Substitutions in a minibinder and their predicted effects

The target is a polymerase/histidinol phosphatase N-terminal domain-containing protein from Bacillota.

Target sequence: MNFIADLHTHTTASTHAYSTLQEMVEAAAQRGLEAIAITDHGVAMPGAPGRWYFHNLGVVPRYYKGVMVLRGQETNIIDYEGHTDQQADCVHDLDWLIASIHDECMPQGESPSPEKVTHLWEQVCRNPHVNVIGHCGLRRFAFDYERVIPQFGAAGKLVEINEGTFRSRPDSILNCRKIAALCKKYRVPVVVNSDAHFSTQVGCFPRAQQLLQELDFPEELVVNSSAEQLRAYLTKYTDVFRSFVSE

Starting binder sequence: DRDDLDEEVEDMAKNPLFAAALTPADLRRVRRRLRRRRAGGDDDDLDDDLDDDDEDDEERRRRRRFR

Modelled complex:
């Protein structure tokens, strides 16, 4: 299975990532990717860029070095009601939103439970700005996967198969496998992303690719496996092509 | 400079994400905008886009149908 895009990447703007935006796009170009999304952490993450960074992403060309560039954010979920740190004055400047749970962004006086996390993700399905359900296989934030995964599909959300999780969260790998198997079972589209924090990680998905191969995962459910699938998703759920023509 | 811009727009038109998403009229609009921005807002009276218009009746029919 080949991948034509990497739609979850971080830059020096996230302060714990170590490549510039230009270096990330150049790395995508060198790998022959057709698209990259620049998705630095939302403002609730410690060390994340402020709102002005996201507000001004429109200066980044839509097509640069042979690569389509999506102007995005890894939006942090900030409570068990599914609220996020996306900001109303910036959200319309962005093309591509990932909603993710990070320990640092959740209420520190409240412990997760499967029931609370299940509710949280059901509320995220109602957020029209979210495209991607970010790395939802975290062991600490487990939920009723069978109940919620079909709802992600029905709401037009892509379930992320996140390469960074295999590297940084090895105790979550079994949950990632279970989630991918349920996406196959219920025919819920997925997107395979690097979560790259340095340019050499762009377009590199070896463990995610191995997981999908072991599951015999259908290519027609992997949105970034073909330009036709990615273009169809972007046309239906984003404004990127219409806004580009109008710029 | 214009040759580089035209090559970039031609390359973009071949990118599979754009090729089926943008019509030839869309590409002419993008090219015209990029020329205007490079020229500092000068009116580009030598609009090459007029020369590209005429060769695909099916595209013209598609545009009419979307109205």
């Amino acid at each position: 299975m080949n991948f034509i895009a990497d739609l979850h990447t971080h830059t020096t703007a996230s302060t714990h990532a170590y490549s510039t935006l230009q270096e990330m796009v150049e790395a995508a170009a060198q790998r022959g990717l057709e698209a990259i999304a620049i998705t630095d952490h939302g403002v609730a993450m410690p060390g994340a860029p402020g709102r002005w960074y996201f507000h001004n992403l429109g200066v980044v060309p839509r097509y640069y070095k042979g690569v389509m560039v999506l102007r995005g954010q890894e939006t942090n979920i900030i409570d068990y009601e599914g609220h996020t740190d996306q900001q109303a004055d910036c959200v319309h400047d962005l093309d591509w939103l990932i909603a993710s749970i990070h320990d640092e962004c959740m209420p520190q006086g409240e412990s997760p439970s499967p029931e609370k996390v299940t509710h949280l993700w059901e509320q995220v399905c109602r957020n029209p700005h979210v495209n991607v359900i970010g790395h939802c296989g975290l062991r600490r934030f487990a939920f009723d996967y069978e109940r919620v995964i079909p709802q992600f599909g029905a709401a037009g959300k892509l379930v992320e198969i996140n390469e960074g999780t295999f590297r940084s969260r090895p105790d979550s790998i079994l949950n990632c496998r279970k989630i991918a198997a349920l996406c196959k079972k219920y025919r819920v589209p997925v997107v395979v992303n690097s979560d790259a924090h340095f340019s050499t990680q762009v377009g590199c998905f070896p463990r995610a690719q191995q997981l999908l191969q072991e599951l015999d995962f259908p290519e027609e459910l992997v949105v970034n496996s073909s330009a036709e699938q990615l273009r169809a998703y972007l046309t239906k759920y984003t404004d990127v092509f219409r806004s580009f023509v109008s710029e | 400079d214009r040759d580089d811009l035209d090559e970039e727009v031609e390359d973009m038109a071949k990118n599979p994400l754009f090729a089926a998403a943008l019509t030839p009229a869309d590409l002419r609009r993008v090219r015209r905008r990029l020329r205007r921005r490079r020229a500092g807002g000068d009116d580009d009276d030598l609009d090459d886009d007029l020369d590209d218009d005429d060769e695909d009746d099916e595209e013209r029919r598609r545009r009419r149908r979307f109205r």

All structures and binding outcomes here are computed, not measured.

How does L17F+R29K compare with the starting binder? It scores far below. The binder's loop residue L17 originally nestles among target E34, A35, M68, A227, L230 and R231, while R29, in helix 2, touches target V245. The variant cannot be placed reliably. Phenylalanine may be too bulky for that pocket, though either substitution could be responsible.

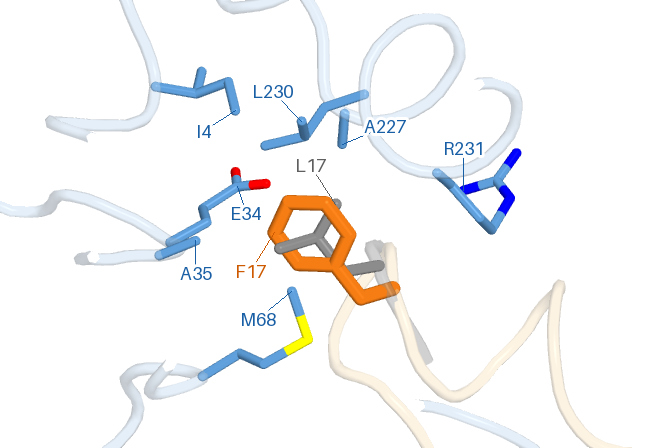
L17F near target M68, A227 and L230, with the old side chain gray, the new one orange and target residues blue. These views use one predicted model apiece and draw its polar contacts as dashes; the discussion ignores those that don't recur across predictions.

What does L17V+D26E do to the starting design? Predicted binding is weaker. Valine reaches only target A227 and L230, suggesting that it underfills the pocket, while E26 in helix 2 keeps the contact with target V245. The binder also shifts, and its D11 loses a hydrogen bond to target Y63.

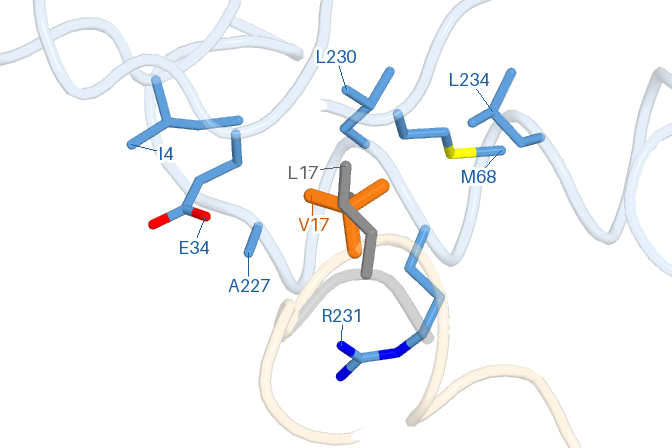
L17V among target M68, A227, L230 and R231.

How does the loop respond to A21L+L22V? The calculation strongly disfavors this variant and finds no dependable binding position. Originally A21 lies against target R231 and F241, and L22 against target F244. Enlarging one side chain while shortening its neighbor may spoil the loop's fit.

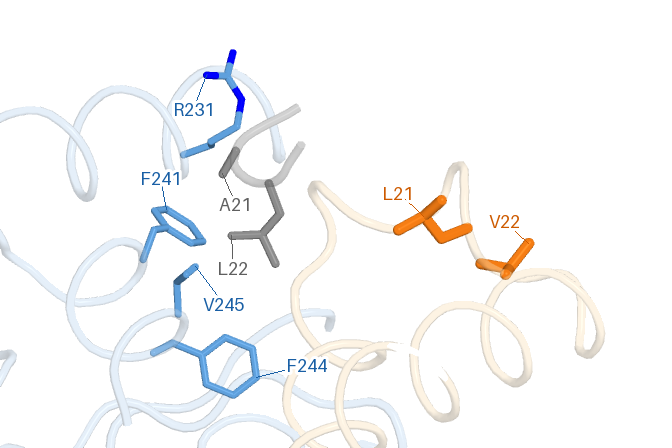
A21L+L22V laid onto the starting pose, near target R231, F241 and F244.

What follows from L17V+V30W? The variant is far less likely to bind, by the model, and its placement is uncertain. V30, in helix 2, originally rests on target F244. Since the other L17V variant loses less ground, tryptophan may add crowding here.

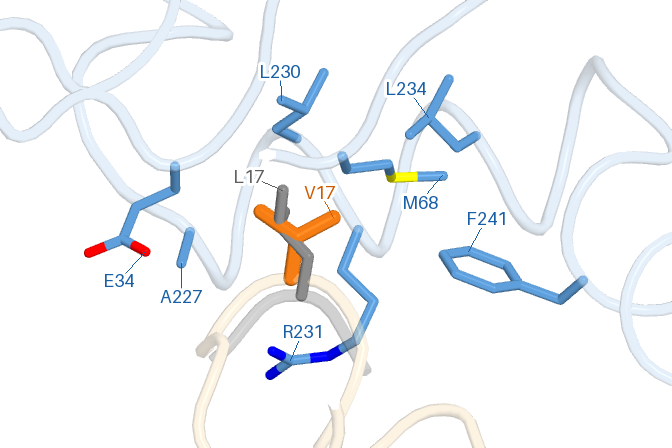
L17V with target M68, A227, L230 and F241.

Where does E8L+R29N stand? It scores below the start. In helix 1, leucine settles against target Y63, which E8 only grazes, but the shorter N29 lets go of target V245. Binder R33 also trades a hydrogen bond to the target backbone at F244 for one at S246 and loses its salt bridge with target E247. These losses may outweigh the added packing.

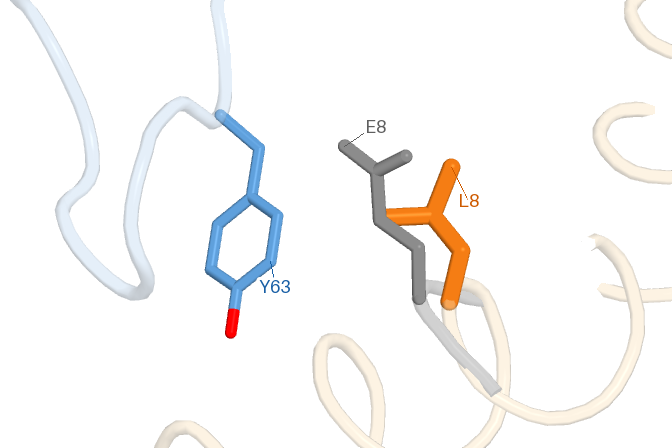
E8L beside target Y63.

What happens with F18L+A21I? Predicted binding is much weaker. The binder's loop residue F18 spans target R62, Y63, M68, F241 and F244, whereas leucine misses R62 and M68. I21 keeps alanine's partners, but binder P16 leaves target A227 and the R33 salt bridge disappears. A smaller residue at 18 with a bulkier one at 21 may seat the loop poorly.

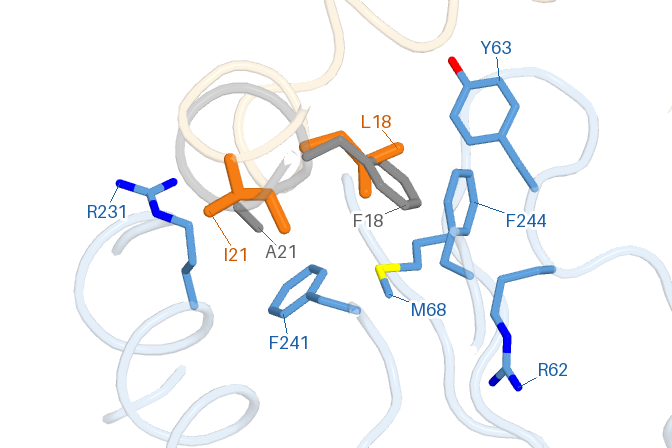
F18L+A21I among target Y63, M68, R231, F241 and F244.

How does E8L+A21E fare? It is inferior to the start by the score. L8 again meets target Y63, and E21 keeps alanine's partners while adding a salt bridge with target R231 and a hydrogen bond to target T235. These gains do not explain the outcome, though partly burying a charge could carry a cost.

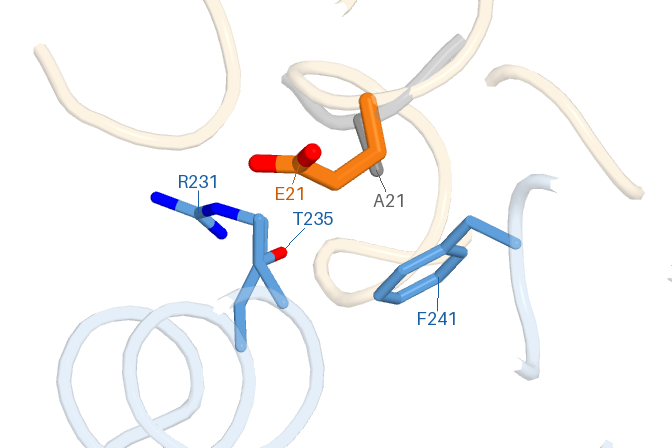
A21E near target R231, T235 and F241.

What is the effect of D11F+D26N? The variant scores far below the start, with no trustworthy arrangement on the target. Phenylalanine cannot make the hydrogen bond that D11, in helix 1, forms with target Y63, and N26 removes a charge beside target V245. The ring's bulk may interfere, but neither substitution is tested alone.

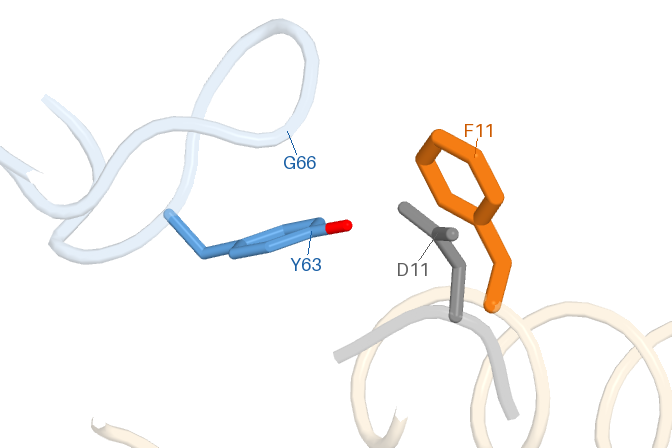
D11F beside target Y63 and G66.

What comes of E8Q+N15S? Predicted binding is about the same, and the start remains the best design so far. Q8 grazes target Y63 as glutamate does. In the loop, N15 rests on that tyrosine, while serine only brushes it and target E34. Binder L17 also loses target A35, so these contacts seem to contribute little.

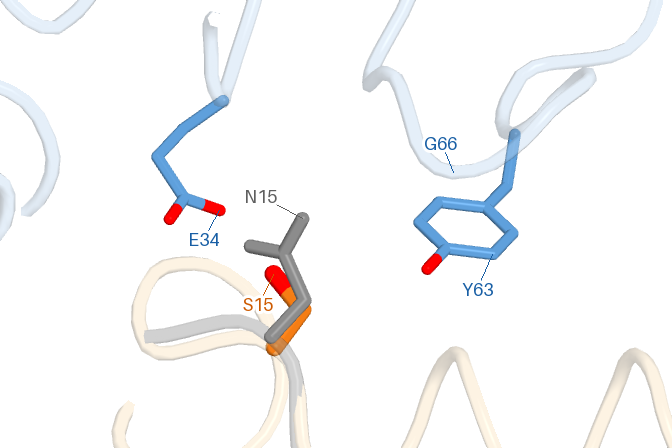
N15S near target E34, Y63 and G66.

How is A21V+L22Y judged? The calculation disfavors it. V21 retains target R231 and F241, and Y22 extends beyond target F244 to F241 and V245. Yet the binder moves and its R33 loses the salt bridge, suggesting that the larger side chains fit only at a cost elsewhere.

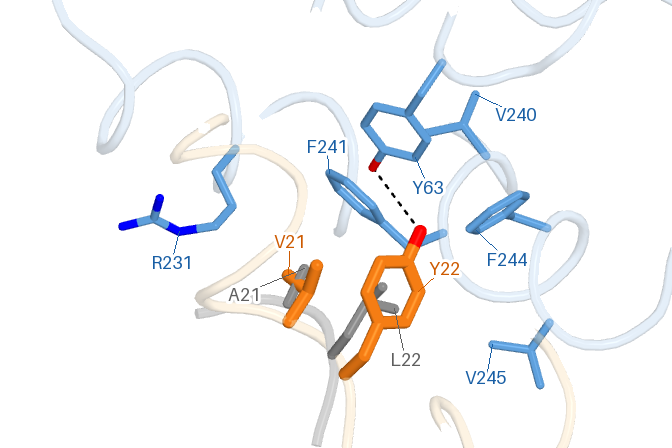
A21V+L22Y with target R231, F241, F244 and V245.

What results from N15H+F18L? It scores about level with the start and is not kept. Histidine touches target E34 and Y63 and hydrogen-bonds to the target backbone at E34 and G66. L18 again misses target R62 and M68, and the binder shifts. A gain at 15 may offset a loss at 18.

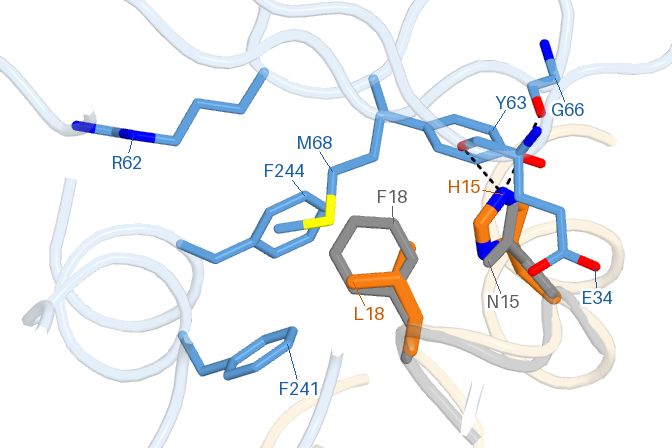
N15H+F18L among target E34, Y63, G66, M68 and F244.

Where does N15H+V30I fall? It scores above the start and becomes the best design so far. H15 makes the same backbone hydrogen bonds, now with F18 in place, and the slightly longer I30 reaches target V245 as well as F244. Either the polar anchoring or the extra nonpolar contact could help, even though binder P16 leaves target A227.

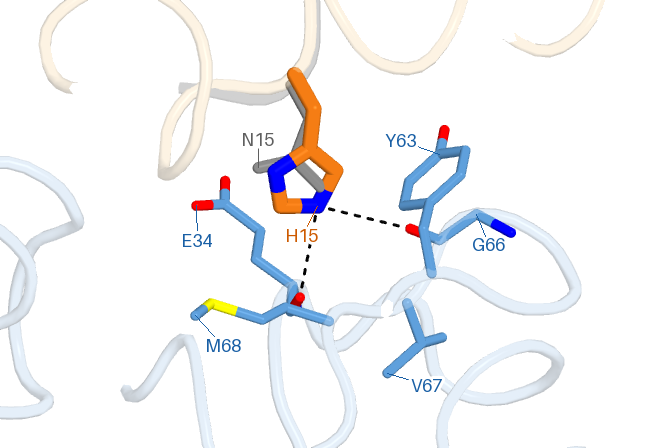
N15H near target E34, Y63 and G66.

With H15 and I30 carried forward, what does D11G+M12I do? Predicted binding is stronger, making this the best design so far. Glycine gives up the aspartate's hydrogen bond to target Y63, while I12, also in helix 1, keeps methionine's contacts with target Y63 and F244. Binder R33 gains contact with target F244 but loses its salt bridge. The less flexible isoleucine may suit these rings, though the contacts offer no clear explanation.

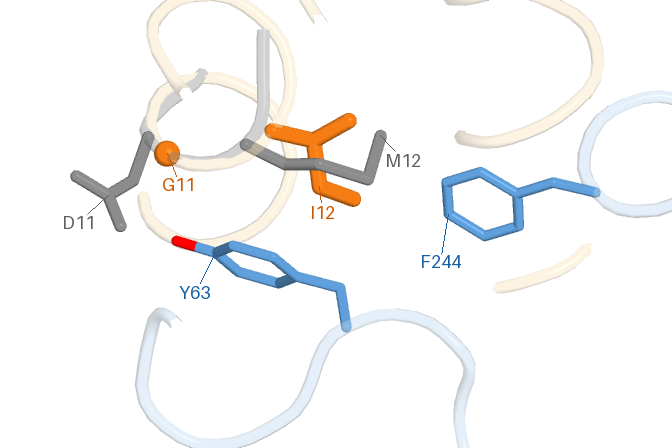
D11G+M12I beside target Y63 and F244.

How does F18L+D53A affect the design that now includes G11 and I12? The variant is less likely to bind, by the model. L18 loses target R62, the binder repositions, and its A21 parts from target R231. Position 53, in helix 3, has no lasting target contact with either side chain, so the missing aromatic ring is the likelier cause.

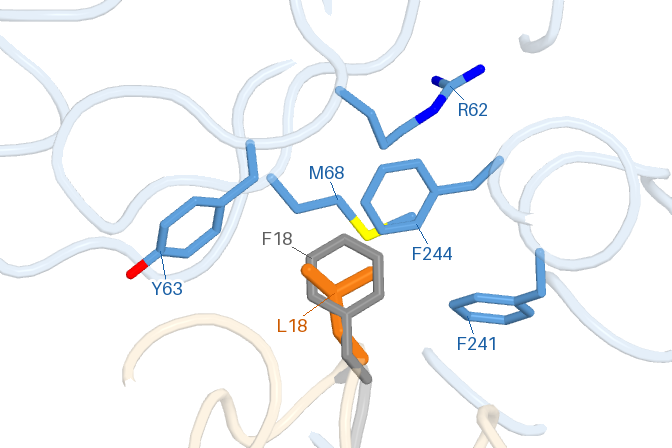
F18L among target R62, Y63, M68, F241 and F244.

What about R29E+L34K in helix 2? It roughly ties with the best design so far by the score and is not kept. E29 still touches target V245 despite the reversed charge, and K34 skims target F244, where leucine has no stable contact. Binder R33 moves from target F244 and E247 to S246. This edge of the interface appears tolerant of charge changes.

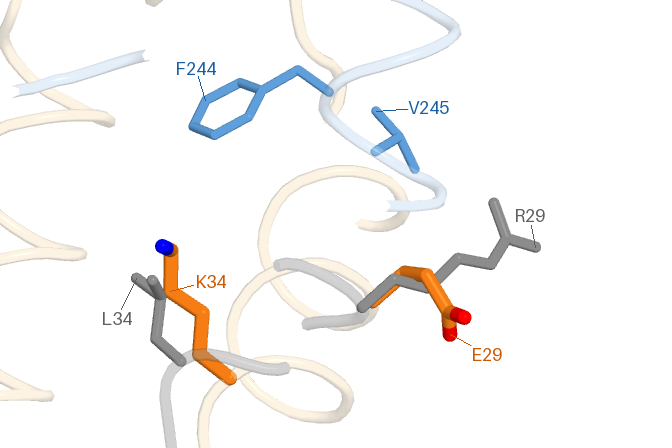
R29E+L34K near target F244 and V245.

How does H15N+D26M compare with the best design so far? Predicted binding is far weaker. Asparagine keeps the hydrogen bonds to the target backbone but loses histidine's packing against target E34 and Y63. M26 touches target V245 as aspartate does. A new hydrogen bond from the binder's G11 backbone to target Y63 does not compensate. The lost ring may matter, as may replacing D26.

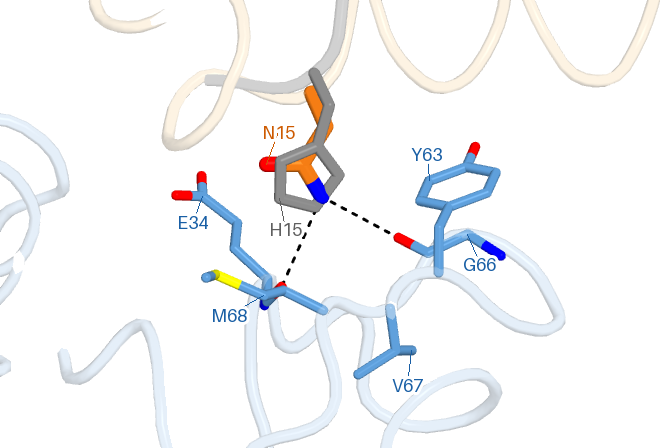
H15N near target E34, Y63 and G66.

The best design overall carries D11G+M12I+N15H+V30I. It scores far above the start, and its interface is predicted with confidence.

Final sequence: DRDDLDEEVEGIAKHPLFAAALTPADLRRIRRRLRRRRAGGDDDDLDDDLDDDDEDDEERRRRRRFR

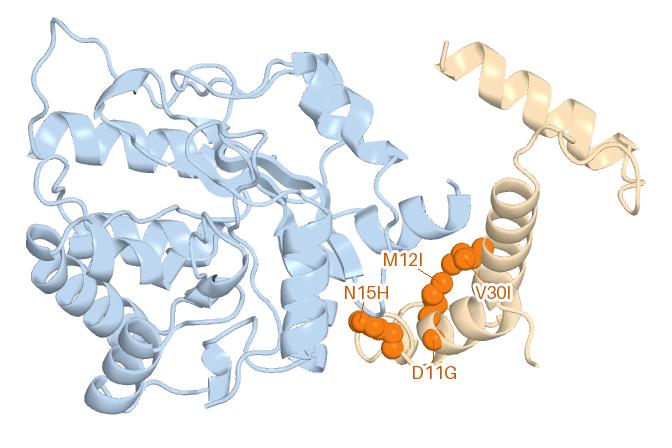
The final complex, with the target pale blue, the binder pale orange and side chains that differ from the start as orange spheres.

The predictions favor a binder whose loop fits closely into the target's largely nonpolar surface. That means leucine at 17 against target M68, A227 and L230, and phenylalanine at 18 among target Y63, F241 and F244. Histidine at 15 supplies ring packing along with hydrogen bonds to the target backbone at E34 and G66. On the flanking helices, isoleucines at 12 and 30 cover target F244, although each arrives with another substitution and cannot take sole credit. Binder R33 reaches the target backbone nearby, but its salt bridge appears dispensable, as does the side chain at 11.

The calculation disfavors the variants that resize L17, enlarge A21, replace L22 or D26, or put a large aromatic residue at 11 or 30, all judged in pairs of substitutions. Keeping the loop's fit appears to matter more for predicted binding than simply adding contacts.